# Side-chain replacements in a minibinder against VapC

The target was the tRNA(fMet)-specific endonuclease VapC.

Target sequence: MNKTYMLDTCICSFIMREQPEAVLKRLEQAVLRGQRIVVSAITYSEMRFGATGPKASPRHVELVDAFCARLDAILPWDRAAVDATTEIKVALRMAGTPIGPNDTAIAGHAIAAGAVLVTNNTREFERVPGLVLEDWVR

Starting minibinder: LEDILEELKEIADRQPGINGFFFDKLIMILVDNKDKVDFEKVEEALRDFENGKITYFELRRPIAKLLNPDFSYDDDSRRR

Modelled complex:
């Protein structure tokens, strides 16, 4: 019933940096409308790995943890996500237009969850059949 | 300082969903930069925010320099 937005990793980064403001305004509107804000476990994995890099500060870990703690969910990598991702891999291979493996997985997860994928990288994700996108940067 | 931080924590917990994160971040920034922050201005802005006189974006102004990025996300590497 309520719309679910799945944020990709880049959008999460923009929110945590609080730039651009257009992303923050769209996020605030979605939250005030009672819409769910989630991330894929794949996106969580990317944020967590990024926070452990040699250039990451201890504050970076705390920031990622605080951000994730207030999401409506970190969606688990379950059978439905796997099956949707597999179908996408087949479709993209048949079309000769593969995208990155993490992007493919996130797209499959959004479809399986019935979520709108929020991304500023619409050119890559436009190739995925059945994926509903929004670009909050523009 | 401690009174402001406790108040910010209460505000963060009352926000719907992810909107509370921005106050969690403000707390982190204030703790890390306590010697650089004009806490009287932060306190005034916080009262105005709680009274509905200003928005979150307007609340940020007293600490705008402290919102400068001083960390990077290695997770952005997949987008490069």

All structures and binding outcomes here are computer predictions, not measurements.

## Binder helix 2 and the flanking loops

Round 1 made the binder replacements I18->Y, F71->I, Y73->F and R78->E, and the variant was predicted to engage the target far less strongly than the starting design. Binder I18 had nestled against target L27, F67 and R70, with a hydrogen bond between its backbone and that of R70. In the binder's tail, F71 had met target R17, H60 and L63, Y73 had met S13 and R17, and R78 had met E46. The variant could not be placed reliably. Tyrosine may have crowded the isoleucine's site, or the new glutamate may have repelled target E46, but neither effect was isolated.

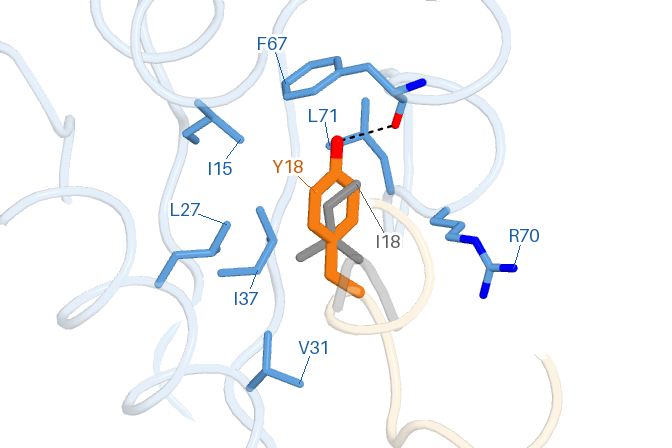
Binder I18->Y near target L27, F67 and R70, with the old side chain gray, the new one orange and target residues blue. Dashes in these pictures mark polar contacts in a single prediction; the text counts only contacts that most of the models share.

Round 2 tried D3->E and M28->F, which left the binder on par with the starting design in predicted binding. Binder position 3, in helix 1, made no lasting target contact with either acid. In helix 2, M28 had lain against target R59, E62 and L63, and phenylalanine kept these neighbors and reached A66 as the pose shifted. The ring apparently fitted without adding much, and neither replacement was kept.

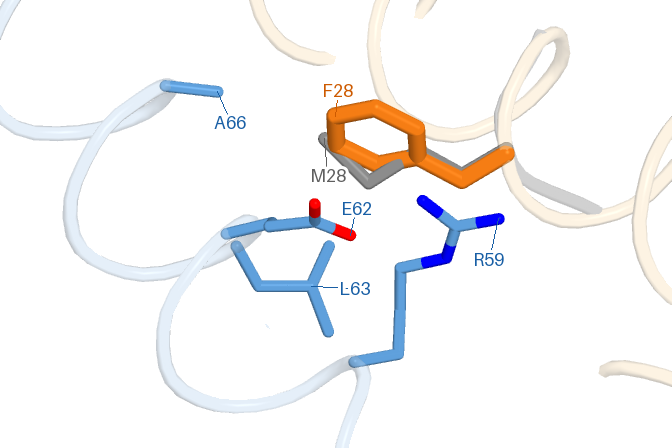
Binder M28->F beside target R59, E62, L63 and A66.

Round 3 concerned G17->E and M28->V: the binder was modelled to hold the target far more loosely. Binder G17, in the loop before helix 2, had only grazed target R70, and glutamate found no steady partner. Valine lost all of methionine's packing, the pose moved, and binder I18 lost its backbone hydrogen bond to target R70. Valine is short and a poor helix former, while glycine permits unusual backbone turns, so either change could have been responsible.

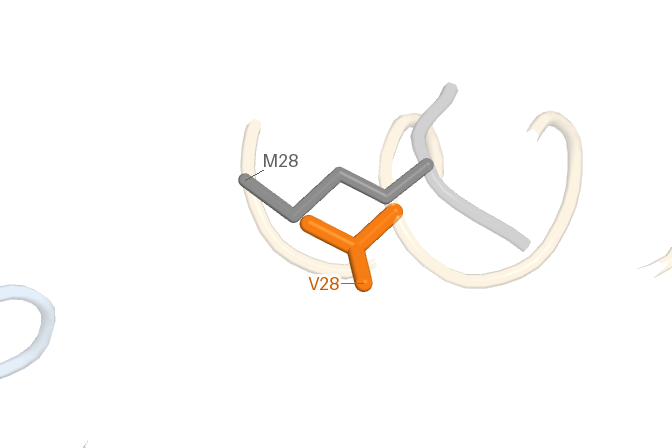
Binder M28->V, with the old binder laid onto the new pose and no target residue near enough to draw.

Round 4 introduced N19->L and P62->Q, and the variant was predicted to gain affinity. Binder N19, early in helix 2, had touched only target V31, whereas leucine packed against both E28 and V31 in a shifted pose. A nonpolar side chain plausibly suited the valine and the carbon stem of the glutamate better than an amide did. Binder position 62 had no steady target contact before or after, although removing proline may have steadied helix 4. The two shared the credit and were carried forward in the best design so far.

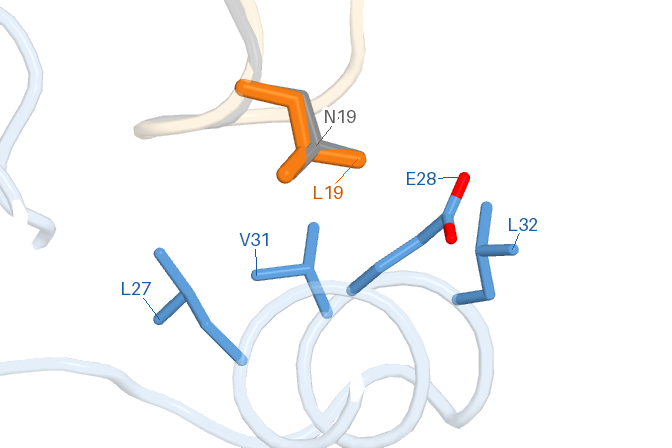
Binder N19->L beside target L27, E28, V31 and L32.

## The surface between target E18 and R70

Round 5 combined A12->Q, G20->D, K25->E and R60->L, and the computed association was far weaker than in the best design so far. Binder K25 and R60 had both formed salt bridges with target E18, while hydrogen bonding to the backbones of target M16 and E18, respectively. Binder A12 had bonded to target R70 through its backbone, and G20 had just brushed that arginine. No dependable pose emerged. Reversing one positive charge and removing another beside target E18 was a likely cause, though the other replacements may have contributed.

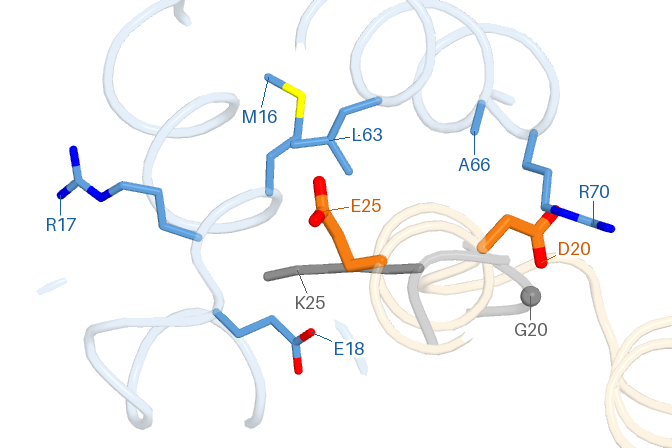
Binder K25->E and G20->D, laid onto the earlier design's pose, near target M16, E18, L63 and R70.

Round 6 set D13->E, P16->K, L19->F and F21->H against the best design so far: far weaker, by prediction. Binder D13 had paired with target R70, P16 and L19 had covered target V31, and F21 had sat among target M16, L63, A66 and F67. The variant's placement was too uncertain to read new contacts. Polar histidine may have been a poor match for that greasy pocket, and lysine and phenylalanine may have fitted badly around target V31.

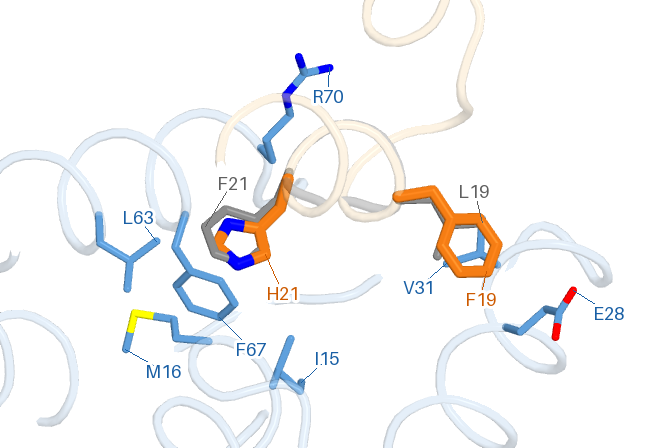
Binder F21->H and L19->F near target M16, E28, V31, L63 and F67.

In round 7, the variant with A12->L, L19->E, K25->Y and M28->L was predicted to engage the target far less strongly than the best design so far. Again, only the old contacts could be trusted. Tyrosine could not reproduce the salt bridge from binder K25 to target E18, and glutamate put a negative charge where binder L19 had leaned on target E28. Both were plausible penalties, but they could not be separated from the effects of the two new leucines.

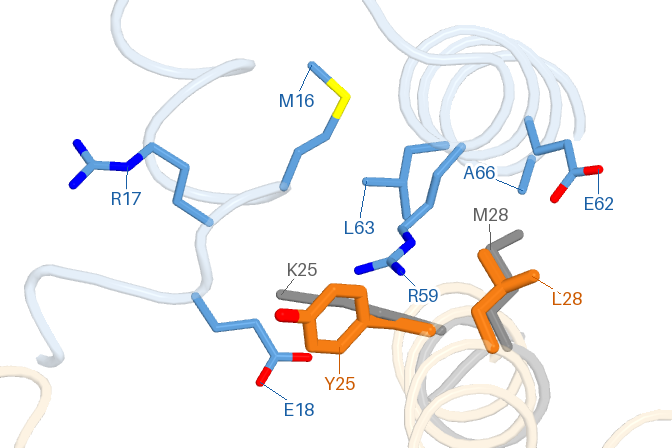
Binder K25->Y and M28->L near target M16, E18, R59, E62 and L63.

Round 8 tried F22->Y, Y56->F, F57->S and R60->A, which made the binder far inferior in modelled binding. Binder Y22 kept phenylalanine's contacts with target I15, L24 and L27, but not with E18. In binder helix 4, F56 lacked the hydroxyl for bonding to target E18 and met L24 and E28 instead. Binder S57 traded aromatic packing on target E21, L24 and K25 for a hydrogen bond to E28, and A60 gave up the salt bridges to target E18 and E21. The new contacts apparently could not repay the losses around target E18.

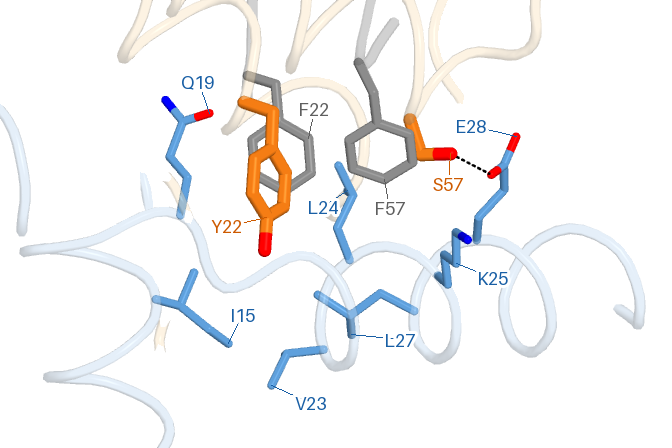
Binder F22->Y and F57->S near target I15, L24, K25, L27 and E28.

Round 9 concerned L19->V, K25->Q, Y56->L and R60->H: predicted binding was far looser. Binder V19 retained leucine's partners, while L56 lost steady contact with the target. Binder Q25 still hydrogen bonded to the backbone of target M16, and H60 hydrogen bonded to target E18, but the salt bridges from both positions were gone. With so much else preserved, the result suggested that neutral hydrogen bonds were a poor substitute for positive charge here, although the missing tyrosine could also have mattered.

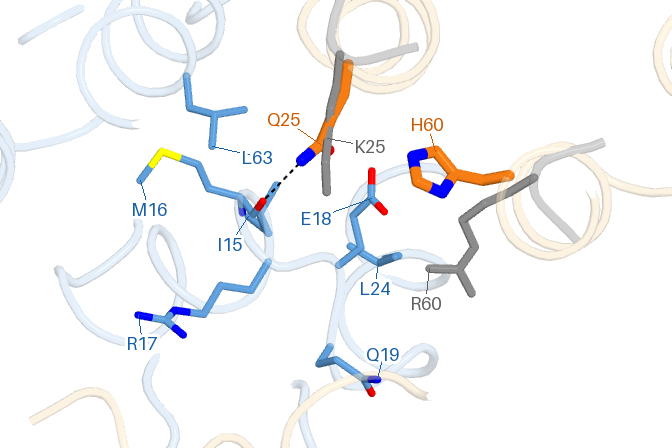
Binder K25->Q and R60->H near target M16, E18 and L63.

## The hydrophobic patches and their charged edges

Round 10 introduced F21->Y and M28->F, and the variant was expected to keep about the affinity of the best design so far. Binder Y21 preserved the ring's packing on target M16, L63, A66 and F67 and added a hydrogen bond to the M16 backbone. Binder F28 had the same neighbors as methionine. Elsewhere, binder L19 and D24 gained packing while Y56 lost some. The new hydrogen bond may only have repaid the cost of taking a hydroxyl out of water, and the pair was not retained.

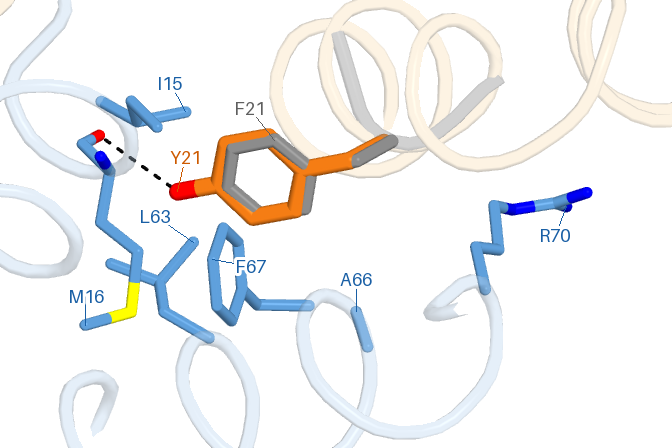
Binder F21->Y among target M16, L63, A66 and F67.

Round 11 combined A12->D and S77->R, and the computed association was weaker than in the best design so far. Binder D12 formed a salt bridge with target R70 in place of alanine's backbone hydrogen bond. However, binder D13 lost its own bridge to that arginine, D24 stopped packing on it, and M28 slipped off target L63. Binder position 77 had no steady contact in either form. The added acid seemed to compete for an arginine that was already well supplied with partners.

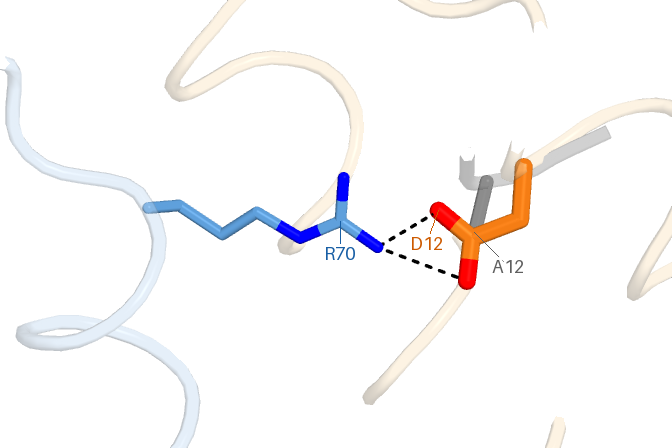
Binder A12->D beside target R70.

Round 12 set F22->L and R60->K against the best design so far: about equivalent in predicted affinity. Binder L22 touched only target E18, giving up I15, L24 and L27, while binder I18 and L19 picked up target I37 and L27, perhaps in compensation. Binder K60 kept the salt bridge and backbone hydrogen bond to target E18 but lost the bridge to E21. This hinted that E18 was the more important of the two target acids. Neither replacement went forward.

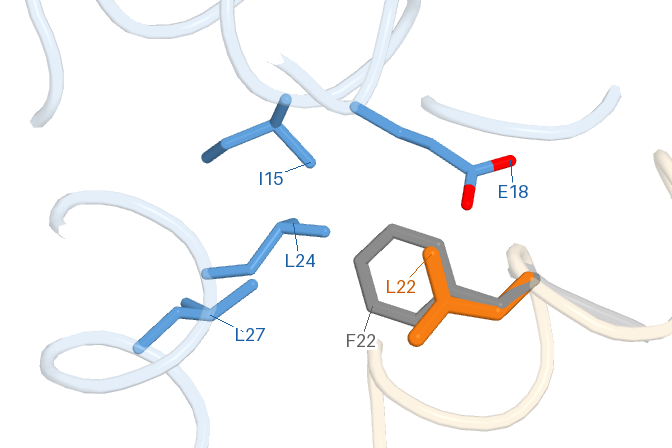
Binder F22->L near target I15, E18, L24 and L27.

In round 13, the variant with L19->M and F21->Y was predicted to engage the target about as strongly as the best design so far. Binder M19 lay across target L27, E28 and V31, consistent with a site that accepted more than one aliphatic shape. Binder Y21 again bonded to the backbone of target M16, and again Y56 lost its packing on target E18. The best design so far stayed unchanged.

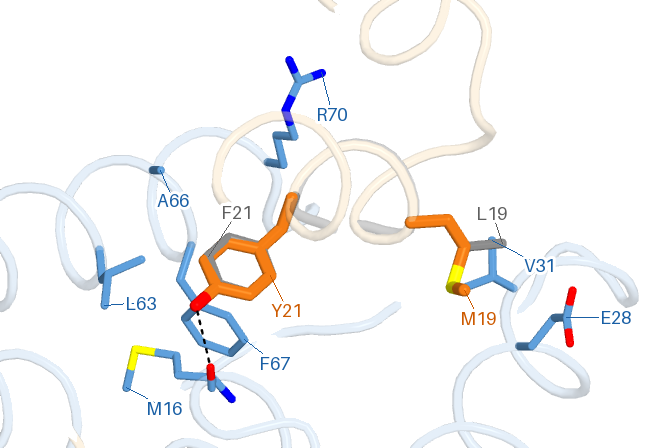
Binder F21->Y and L19->M near target M16, E28, V31, L63 and F67.

## The target helix from R59 to R70 and the binder's tail

Round 14 tried M28->F, E44->K, T55->D and R80->Q, which made the binder superior in predicted binding, and all four were carried forward. Binder F28 added target A66 to methionine's contacts with R59, E62 and L63. The other positions, in helix 3, a loop and the tail, had no steady target contact before or after. Because the same phenylalanine had come without a gain in rounds 2 and 10, the contacts did not explain this result. Indirect effects on the binder's fold or charge distribution remained possible.

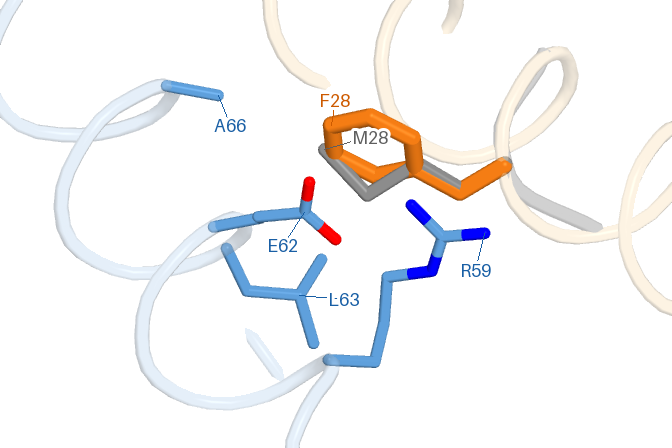
Binder M28->F with target R59, E62, L63 and A66.

Round 15 concerned F21->Y and S77->F: the variant was modelled to bind much like the best design so far. Binder Y21 repeated its hydrogen bond to target M16. Unlike serine, binder F77 settled against target M16, R17, H60 and L63, and nearby binder D74 and D76 gained contacts too. Meanwhile, binder F28 lost target A66 and R60 lost its bridge to target E21. These losses, or the cost of ordering a loop, may have cancelled the gains, and the pair was dropped.

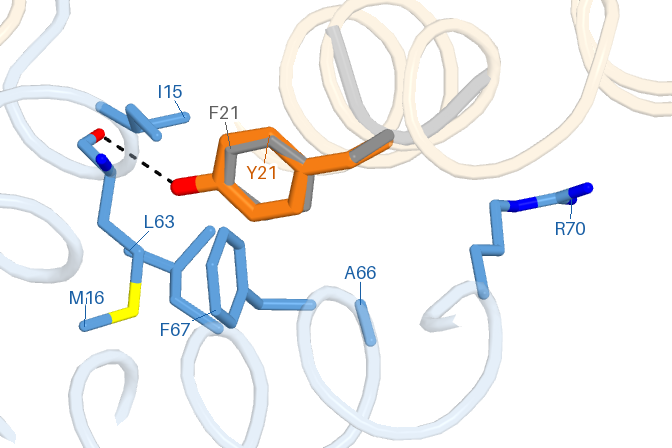
Binder F21->Y near target I15, M16, L63 and F67.

Round 16 introduced A12->K and V31->L, and the variant was predicted to lose a great deal of affinity. Binder K12 kept the backbone hydrogen bond to target R70 but brought a positive charge close to it. Binder G17 gained a backbone bond to that arginine, yet D13 lost its salt bridge, D24 lost its packing there, and I18 came away from target L71. Binder V31 had only skimmed target R59, and leucine made no lasting contact. Charge repulsion was the more evident explanation, though it was not tested alone.

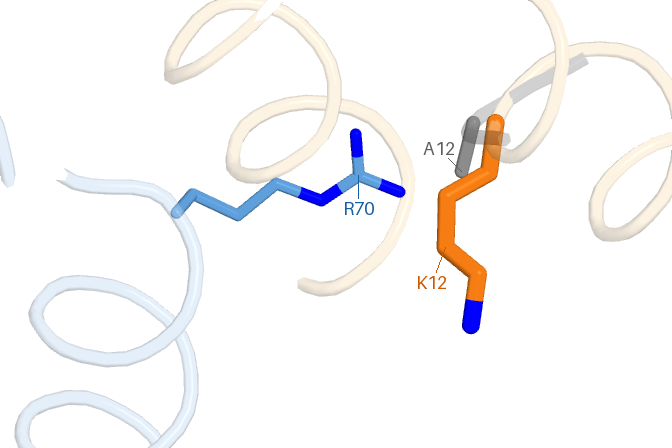
Binder A12->K beside target R70.

## The whole interface

The best design overall came from round 14 and carried N19->L, M28->F, E44->K, T55->D, P62->Q and R80->Q. It was predicted to bind better than the starting design, with a confidently modelled interface.

Final minibinder: LEDILEELKEIADRQPGILGFFFDKLIFILVDNKDKVDFEKVEKALRDFENGKIDYFELRRQIAKLLNPDFSYDDDSRRQ

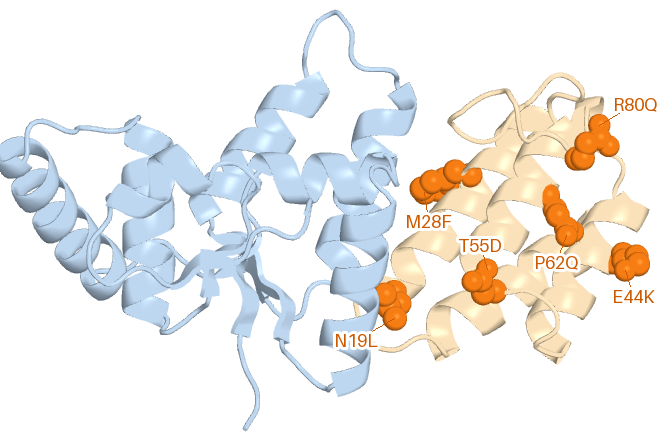
The final complex, with the target pale blue, the binder pale orange and side chains that differ from the start as orange spheres.

The predictions favored a hydrophobic face on binder helix 2. Its I18 sat against target L27, I37, F67 and L71, an aliphatic leucine or methionine at 19 covered target V31, and phenylalanine or tyrosine at 21 filled the pocket by target M16 and L63. Methionine or phenylalanine at binder 28 reached target R59, E62 and L63. Binder F22 and F57 covered target L24, although leucine was tolerated at 22.

Around that face, the predictions favored complementary charges. Target E18 was best served by binder K25, arginine or lysine at 60, and the Y56 hydroxyl, while binder D13 and D24 paired with target R70, and binder D32 with target R59. Variants fared worse when they lost the positive charge at binder 25 or 60, put either charge at 12, or carried tyrosine at 18, histidine at 21 or valine at 28. Each of those changes came with others, so the case for avoiding any one of them remained an inference.